The target was a tetratricopeptide repeat protein from the Stenotrophomonas maltophilia group.

Target sequence: MCRSVVPLFFDACGEDDAHAEADSFATLRQATDKGYIPAIYAVGLCLLTGDRVEQDVMRAAACFERASEAGYPSAMFEFGLALFHGKGVARDVPRAVDLIRASAQGGNEYAREFLLAYSLDVGT

Starting nanobody, numbered sequentially along the chain: QVQLQESGGGLVQAGGSLRLSCAASGNTRFIYWSGWYRQAPGKEREFVAGITRGGTNYADSVKGRFTISRDNAKNTVYLQMNSLKPEDTAVYYCAALSFLDYNLYWGQGTQVTVSS

A model of the two together, with the target as the first chain:
């Protein structure tokens, strides 16, 4: 699963010279040594914003889903946003709210602000 | 709803500098990512620089020459462009991502022309 996301990201970035690939692999290796999940989240953000890769909201949501399944609070928030608004994935508000609440409980201040803005309890 | 207004574009000689500004209005407190893109005639829009609370990121073609920054009190994002080259000629767009509606908002663009 993580391998399929990583190849797609580097392919989409279009950087193929040895120095760029070496830098990319070194960054990926360091992220893997410290917790591969944050790297998957970072790739999701690149896809969402078009940072060095063509924007692709569907692939972004898939990255956020994978990192969210591992309990990464920032990814839980991002995947929750995707589900809440139906962006890159079918809209699923109950699941979105559960994820955003879990993200807020894990310390994500943006998730907490989201819940307050929508008048949603930060618990259950 | 977020509205973005770029300013600071113009004509500059190669080697010169410009500072672009992107003023945000509306529901700006929910912006958690901002960035700059550019589009030269006949080319696709390309990423230039991005900024979050956690840091900044740049396209390889502008690293060391361009700096993105943010003034939270003014709801304004800046792009300082130094050592400008003719290939930097493009319409520059600012963008912002809002977690309230999960939308990427765009400004109308500002023209930067670098003459040799």
């Amino acid at each position: 699963m993580c391998r399929s996301v990583v190849p797609l990201f580097f392919d989409a970035c279009g950087e193929d010279d040895a120095h760029a690939e070496a830098d990319s692999f070194a960054t990926l290796r360091q992220a893997t040594d410290k917790g591969y999940i944050p790297a998957i989240y970072a790739v999701g953000l690149c896809l969402l914003t078009g940072d060095r890769v063509e924007q692709d909201v569907m692939r972004a949501a898939a990255c956020f889903e994978r990192a969210s399944e591992a309990g990464y609070p920032s990814a839980m928030f991002e995947f929750g946003l995707a589900l809440f608004h139906g962006k890159g994935v079918a809209r699923d508000v109950p699941r979105a709210v559960d994820l955003i609440r879990a993200s807020a409980q894990g310390g994500n201040e943006y998730a907490r602000e989201f819940l307050l803005a929508y008048s949603l309890d930060v618990g259950t | 709803q977020v509205q973005l207004q770029e300013s600071g574009g113009g004509l500059v000689q190669a080697g010169g500098s410009l500072r672009l500004s992107c003023a945000a209005s509306g529901n700006t407190r929910f912006i958690y990512w901002s960035g700059w893109y550019r589009q030269a005639p006949g080319k696709e829009r390309e990423f230039v620089a991005g900024i979050t609370r956690g840091g900044t990121n740049y396209a390889d073609s502008v690293k060391g020459r361009f700096t993105i920054s943010r003034d939270n009190a003014k709801n304004t994002v800046y792009l300082q462009m130094n050592s400008l080259k003719p290939e930097d000629t493009a319409v520059y767009y600012c963008a912002a991502l809002s977690f309230l509606d999960y939308n990427l908002y765009w400004g109308q663009g500002t023209q930067v022309t670098v003459s040799s």

All structures and binding effects described here were predicted by computation, not measured.

Trial 1 made F99->E + L104->R in CDR3, and computed binding went down sharply from the starting design, the initial baseline. Binder F99 had lain against target F77, L81, Y110, E113 and F114, while binder L104 only grazed the surface. The variant could not be placed reliably. A carboxylate would plausibly be unwelcome among those mostly hydrophobic residues and beside target E113, though the arginine may have contributed.

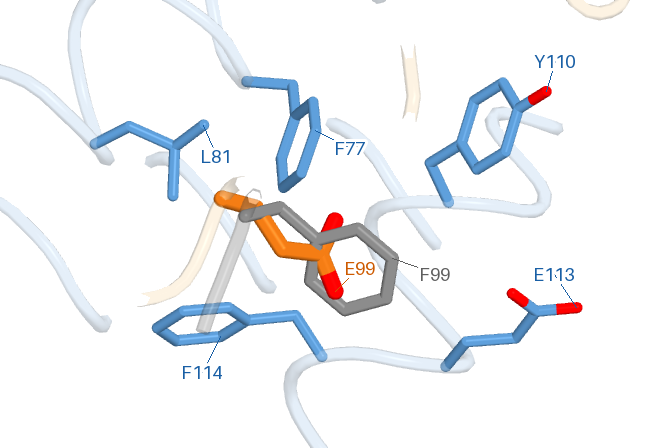
F99->E, with the old side chain gray, the new one orange, and target F77, L81, Y110, E113 and F114 blue. Only one of the repeated predictions is pictured each time, with dashes for its possible hydrogen bonds; the text counts only contacts that most of the models share.

Trial 2, W33->Q + D101->L, was computed to be strongly unfavorable. In CDR1, W33 had rested on target T49, and in CDR3, D101 had only brushed target H85. No dependable binding mode emerged, so the cost of removing the indole could not be separated from that of removing the charge.

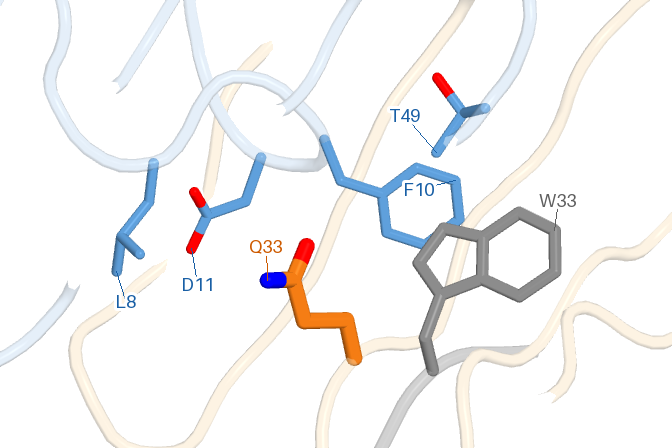
W33->Q with target L8, F10, D11 and T49.

In trial 3, R29->D + R53->F underperformed the baseline in silico. CDR2's R53 had formed a salt bridge with target E109 and leaned on target Y110. Phenylalanine touched both but could not pair with the charge, and in CDR1, D29 lost the arginine's glancing contact with target E113. The binder shifted, giving up hydrogen bonds to target D51 and K87. Removing positive charge near two glutamates was a likely cost.

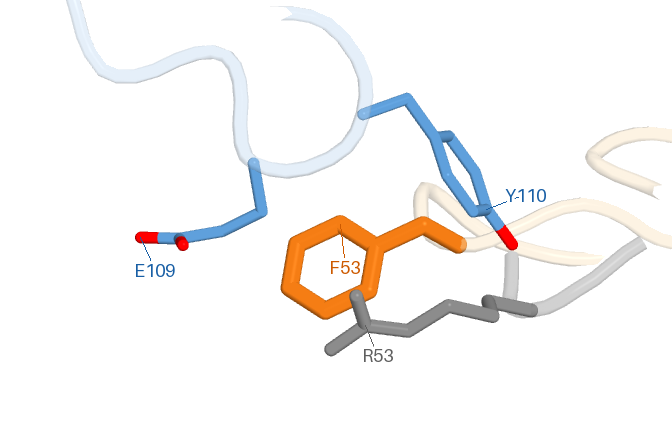
R53->F with target E109 and Y110.

Trial 4 introduced Y32->W + L97->R, which was expected to enhance affinity and became the baseline. CDR1's Y32 had hydrogen-bonded to target E78, whereas the tryptophan lay against target F77 and Y110. In CDR3, position 97 traded its packing against target L48 for a salt bridge to that same E78.

The binder also moved, losing the contact between its W33 and target T49 and bringing framework E44 and R45 against target R52. The two changes may have been complementary, one covering aromatic surface while the other gave the glutamate a charged partner, but neither was tested alone.

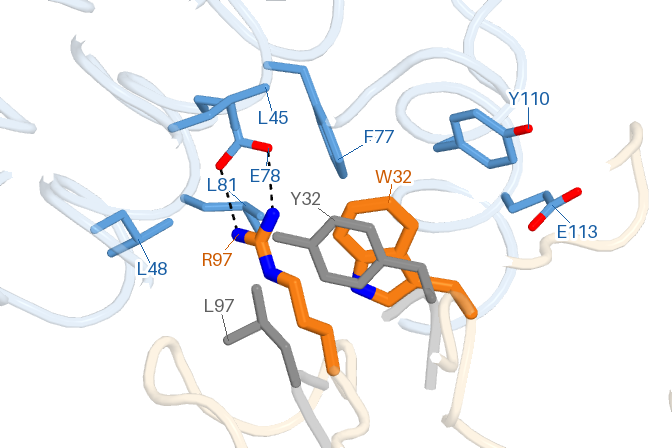
Y32->W + L97->R with target L45, L48, F77, E78, L81, Y110 and E113.

With W33->F + G54->R in trial 5, computed binding went up, and both changes were carried forward. Binder W33 had been left without a stable partner, while the smaller phenylalanine met target L8. In CDR2, G54 had scarcely reached target Y110. Arginine there extended along target E109 and Y110 and formed a salt bridge with target D11. A long cationic side chain seemed well matched to this acidic edge, although the gain belonged to the pair.

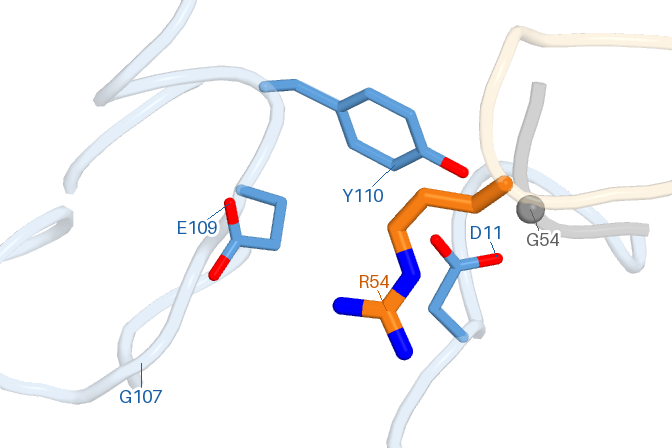
G54->R with target D11, G107, E109 and Y110.

Trial 6, T52->D + F99->L, was expected to reduce affinity greatly. Aspartate in CDR2 kept the threonine's hydrogen bond to target Y110 but lost its contact with target L8. Binder F99 had covered target F77, E113, F114 and A117, whereas leucine reached only Y110 and E113. Binder R54 also lost its packing on target E109 and Y110. Either the reduced hydrophobic coverage or a new negative charge near an acidic surface could have been responsible.

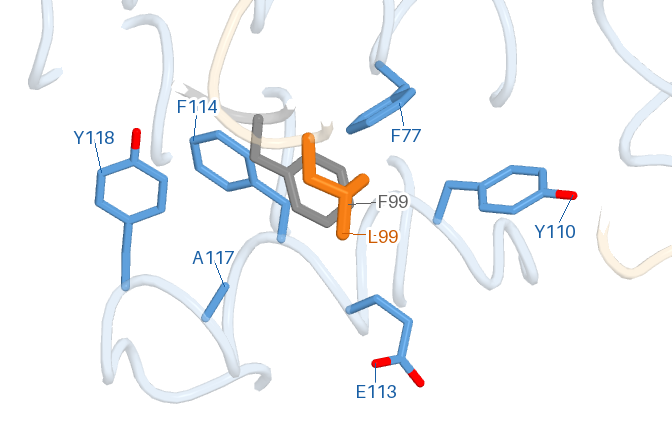
F99->L with target F77, Y110, E113, F114, A117 and Y118.

Trial 7 combined W32->V + G50->F and underperformed badly in silico. Binder W32 had spanned target F9, F77 and Y110, while G50 in CDR2 lay just within reach of target L8. The variant had no trustworthy pose. Valine was probably too short to cover those rings, and a phenyl group may not have fitted where glycine had been.

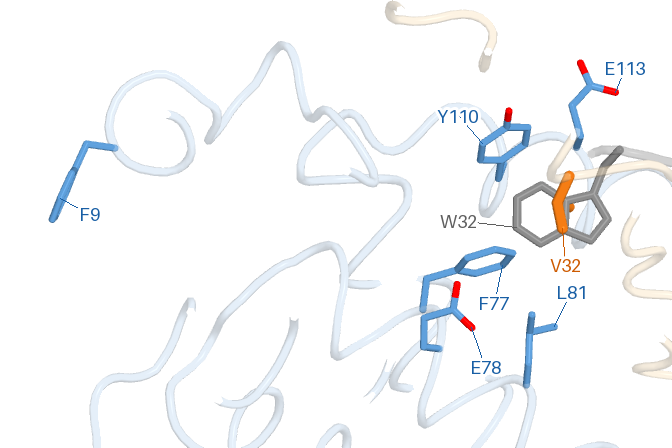
W32->V with target F9, F77, E78, L81, Y110 and E113.

In trial 8, F99->I + Y102->F left computed binding about the same, and the baseline stayed. Like leucine, isoleucine touched target Y110 and E113. Further along CDR3, F102 remained against target L48, V57, L81, A82 and K87, exchanging H85 for F64 and E78. Binder R54 gained a salt bridge to target E109, while binder T52 lost its hydrogen bond to target Y110. Phenylalanine at 99 was thus replaceable in this setting, although gains elsewhere may have hidden a cost.

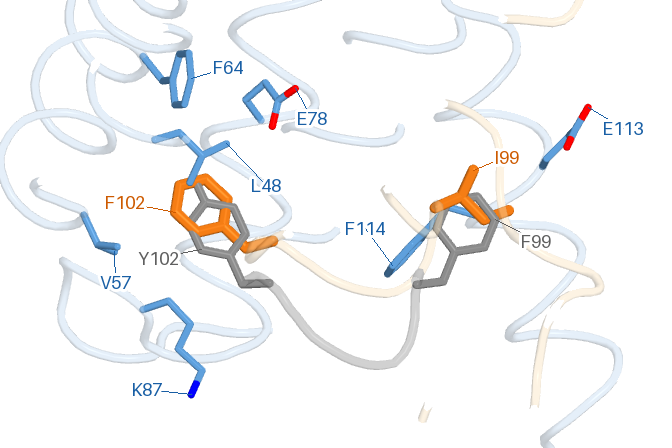
F99->I + Y102->F with target L48, V57, F64, E78, K87, E113 and F114.

Computed binding fell steeply with F33->M + F99->Y in trial 9. Methionine lost the packing on target L8 and only skimmed nearby residues. Tyrosine retained just target F114, without the backbone hydrogen bonds that F99 had made to target H85 and Y118. The binder shifted, and its F30 left target A117. The added hydroxyl may have been hard to accommodate, though the methionine could also have unsettled the fit.

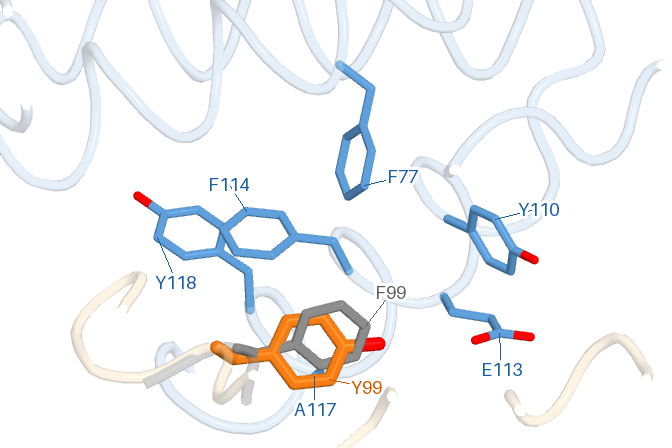
F99->Y with target F77, Y110, E113, F114, A117 and Y118.

Trial 10, G50->S + F99->W, was computed to be highly unfavorable. With no reliable pose, there were no new contacts to interpret. An indole may have been too bulky for the space binder F99 occupied by target F77 and F114, but the serine, added near target L8, was also a candidate.

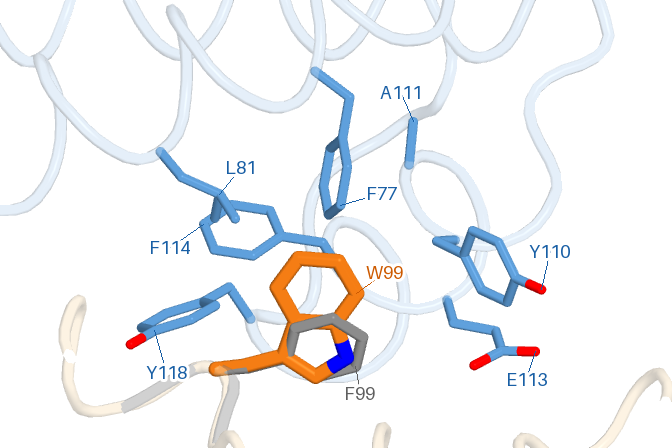
F99->W laid onto the earlier design's pose, with target F77, L81, Y110, A111, E113, F114 and Y118.

Trial 11 made F30->A + N103->F, which was expected to reduce affinity. Alanine in CDR1 gave up the contact with target A117, while F103 in CDR3 settled against target V57 and K87, where asparagine had hardly touched. The binder moved, and its T52 lost both packing and a hydrogen bond with target Y110. The new CDR3 contacts apparently did not repay the losses in the other loops.

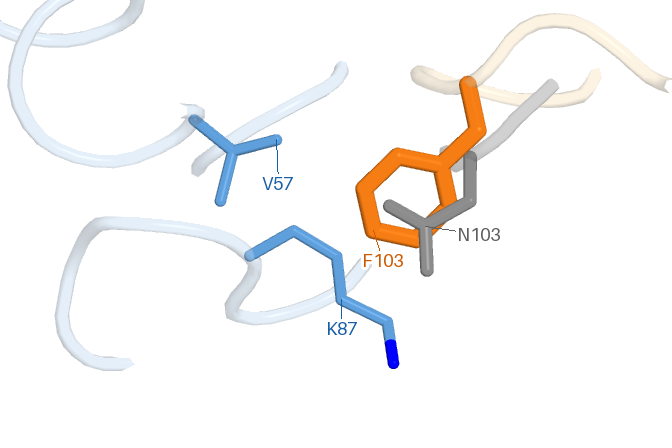
N103->F with target V57 and K87.

In trial 12, D101->L + Y102->V underperformed by a wide margin in silico. Binder position 101 stayed peripheral, near target H85. Valine at 102 kept target L81, H85 and K87 but no longer reached L48, V57 or A82. Since phenylalanine had preserved those contacts, a ring seemed to fill this site better than a short branched chain, although the lost aspartate may also have mattered.

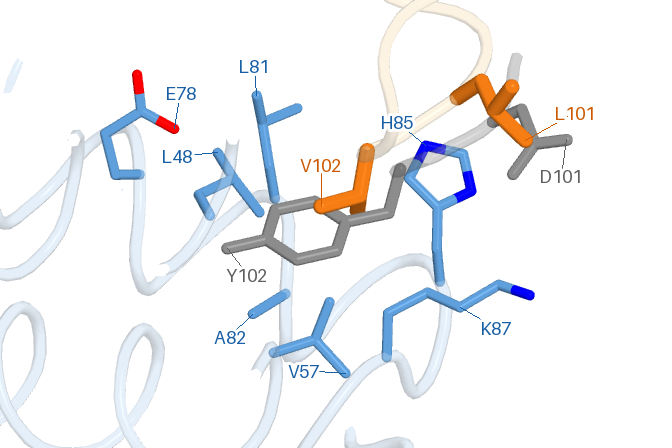
D101->L + Y102->V with target L48, V57, E78, L81, A82, H85 and K87.

Trial 13 paired G50->S + L100->V, and computed binding went down markedly. Serine found no lasting partner, and valine in CDR3, like leucine before it, only grazed target H85 and Y118. Binder F99 lost its contact with target A117, but such small differences did not explain so large a drop.

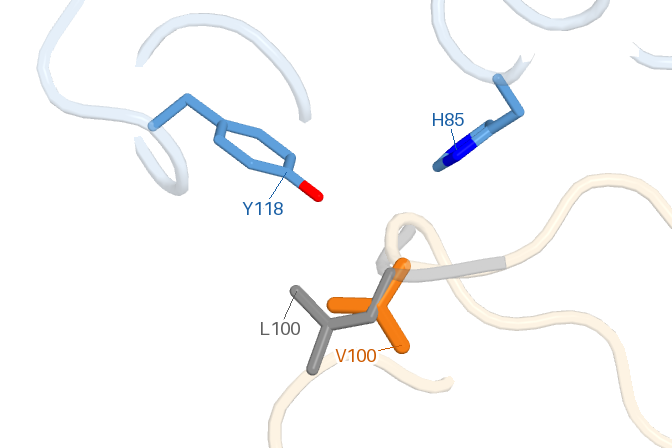
L100->V with target H85 and Y118.

Y58->Q + R97->N, in trial 14, was computed to be very unfavorable. CDR2's Y58 had made no consistent target contact, whereas binder R97 had supplied the salt bridge to target E78. The variant could not be positioned with confidence. Losing that ion pair to a shorter, neutral side chain was the simplest explanation, though Y58 might have supported the nanobody's own structure.

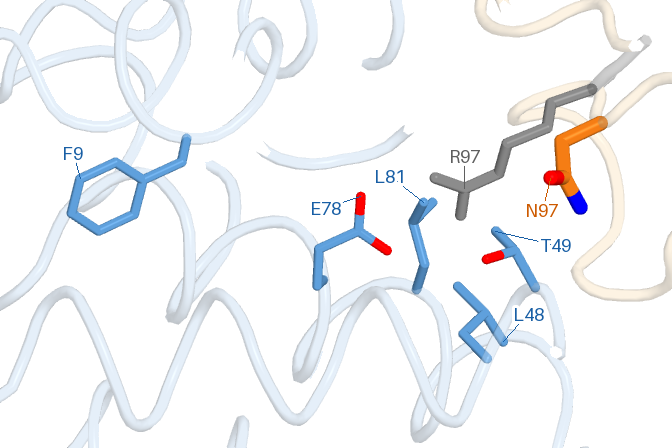
R97->N with target F9, L48, T49, E78 and L81.

Trial 15, G55->F + F99->Q, was expected to reduce affinity severely. G55 in CDR2 had no regular partner on the target, and the variant yielded no credible complex. Glutamine would have put a polar amide against target F77 and F114, probably a poor match, and replacing the glycine may have strained its loop.

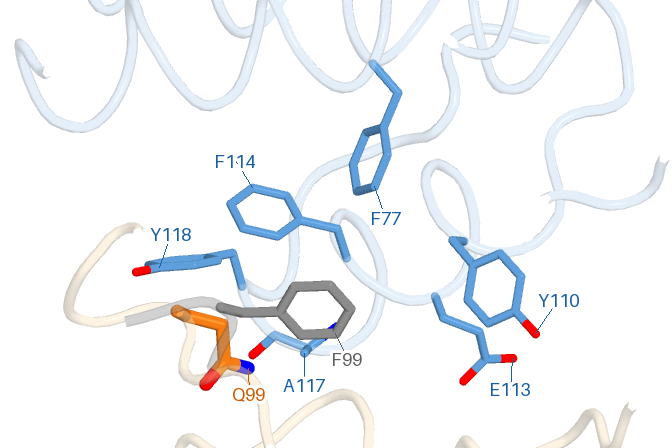
F99->Q with target F77, Y110, E113, F114, A117 and Y118.

In trial 16, F30->M + L100->E outperformed the baseline in silico and replaced it. The flexible methionine kept target A117 and also reached Y118. Where L100 had made only passing contact, binder E100 formed a backbone hydrogen bond to target H85.

Its CDR3 neighbors gained too: D101 made a backbone hydrogen bond to target H85 and a salt bridge to target K87, and Y102 hydrogen-bonded to the backbone of target A61. The glutamate formed no salt bridge itself, so any benefit from it may have come through the seating of the loop.

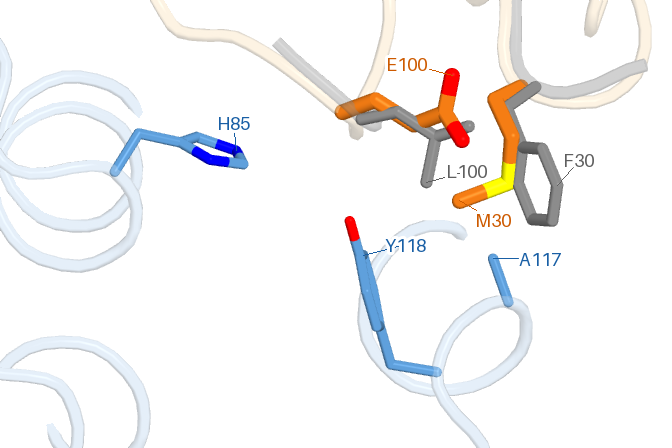
F30->M + L100->E with target H85, A117 and Y118.

Trial 17 introduced G55->W + F99->N, and computed binding dropped far below the new baseline. Tryptophan merely brushed target E109 and Y110. Asparagine preserved the backbone hydrogen bonds to target H85 and Y118 and still touched F114, but lost F77 and E113 as the binder shifted. This suggested that the backbone bonds could not stand in for nonpolar packing at 99, although the tryptophan may have shared the blame.

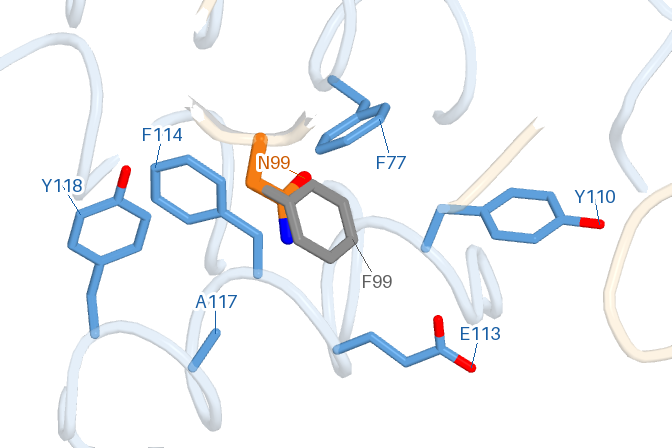
F99->N with target F77, Y110, E113, F114, A117 and Y118.

Trial 18, F33->N + I51->F, underperformed heavily in silico. Neither binder residue had a persistent target contact in this baseline. N33 now touched target L8, F9 and Y110 and hydrogen-bonded to the L8 backbone, while F51 in CDR2 made a backbone hydrogen bond to target Y110. However, the binder moved, and framework Y37, E44 and R45 lost interactions with target T49 and R52. The new loop contacts seemed to come at the framework's expense.

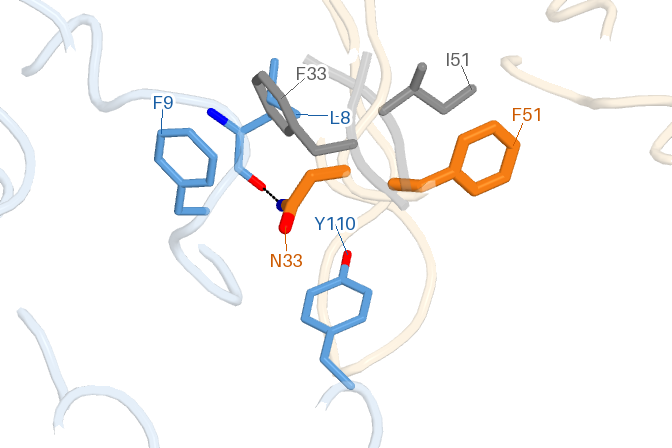
F33->N + I51->F with target L8, F9 and Y110.

In trial 19, F99->D + L104->R was computed to be strongly unfavorable. Binder F99 had rested on target F77, E113 and F114, and binder L104 by now lay against target L48 and T49. No reliable pose was found. Both changes put charge where nonpolar side chains had packed, and the aspartate would probably have been repelled by target E113 as well.

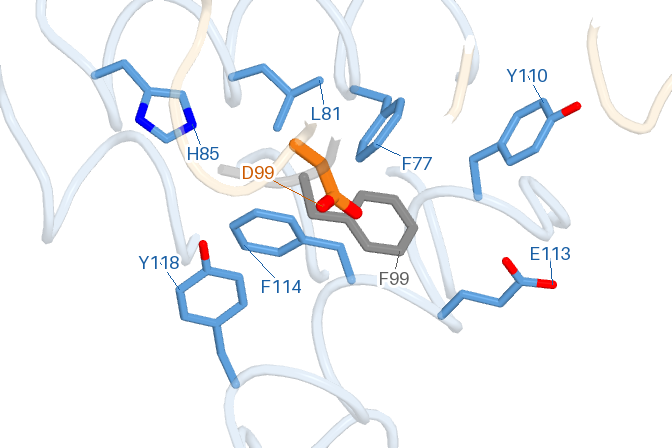
F99->D with target F77, L81, H85, Y110, E113, F114 and Y118.

The best design overall came from trial 16 and carried F30->M + Y32->W + W33->F + G54->R + L97->R + L100->E. It far outperformed the starting nanobody in silico, and its interface was predicted with confidence.

Final sequence: QVQLQESGGGLVQAGGSLRLSCAASGNTRMIWFSGWYRQAPGKEREFVAGITRRGTNYADSVKGRFTISRDNAKNTVYLQMNSLKPEDTAVYYCAARSFEDYNLYWGQGTQVTVSS

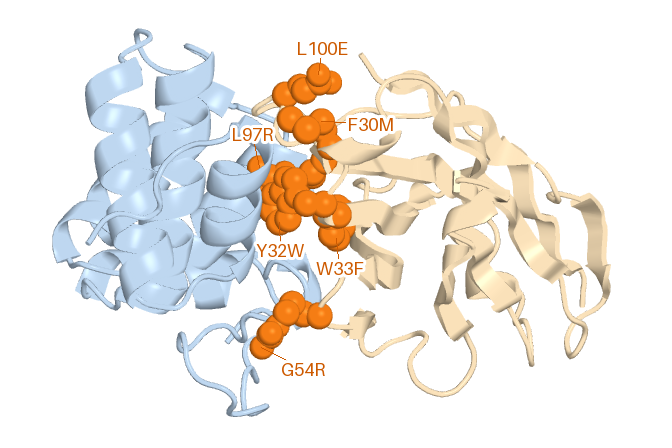
The final complex, with the target pale blue, the binder pale orange, and side chains that differ from the start as orange spheres.

Taken together, the predictions favored a binder whose CDR3 laid hydrophobic side chains on the target's helices. Binder position 99 suited phenylalanine, against target F77 and F114, with isoleucine tolerated alongside Y102->F. Position 102 suited an aromatic ring reaching target L48, L81 and A82. In CDR1, the favored designs had tryptophan at 32 over target F77 and Y110, and methionine or phenylalanine at 30 by target A117.

Around this core, the predictions favored complementary charges: binder R97 with target E78, binder R53 and R54 near target E113 and E109, and binder D101 with target K87. Backbone hydrogen bonds from CDR3 to target H85 and Y118, and framework contacts along target T49 to R52, completed the interface.

Because changes came in pairs, the warnings were inferences too. The predictions disfavored charged, polar or larger residues at binder position 99, small side chains at 30, 32 or 102, removal of arginine at 53 or 97, and replacement of glycine at 50 or 55, as well as new contacts gained by pulling the framework off the target.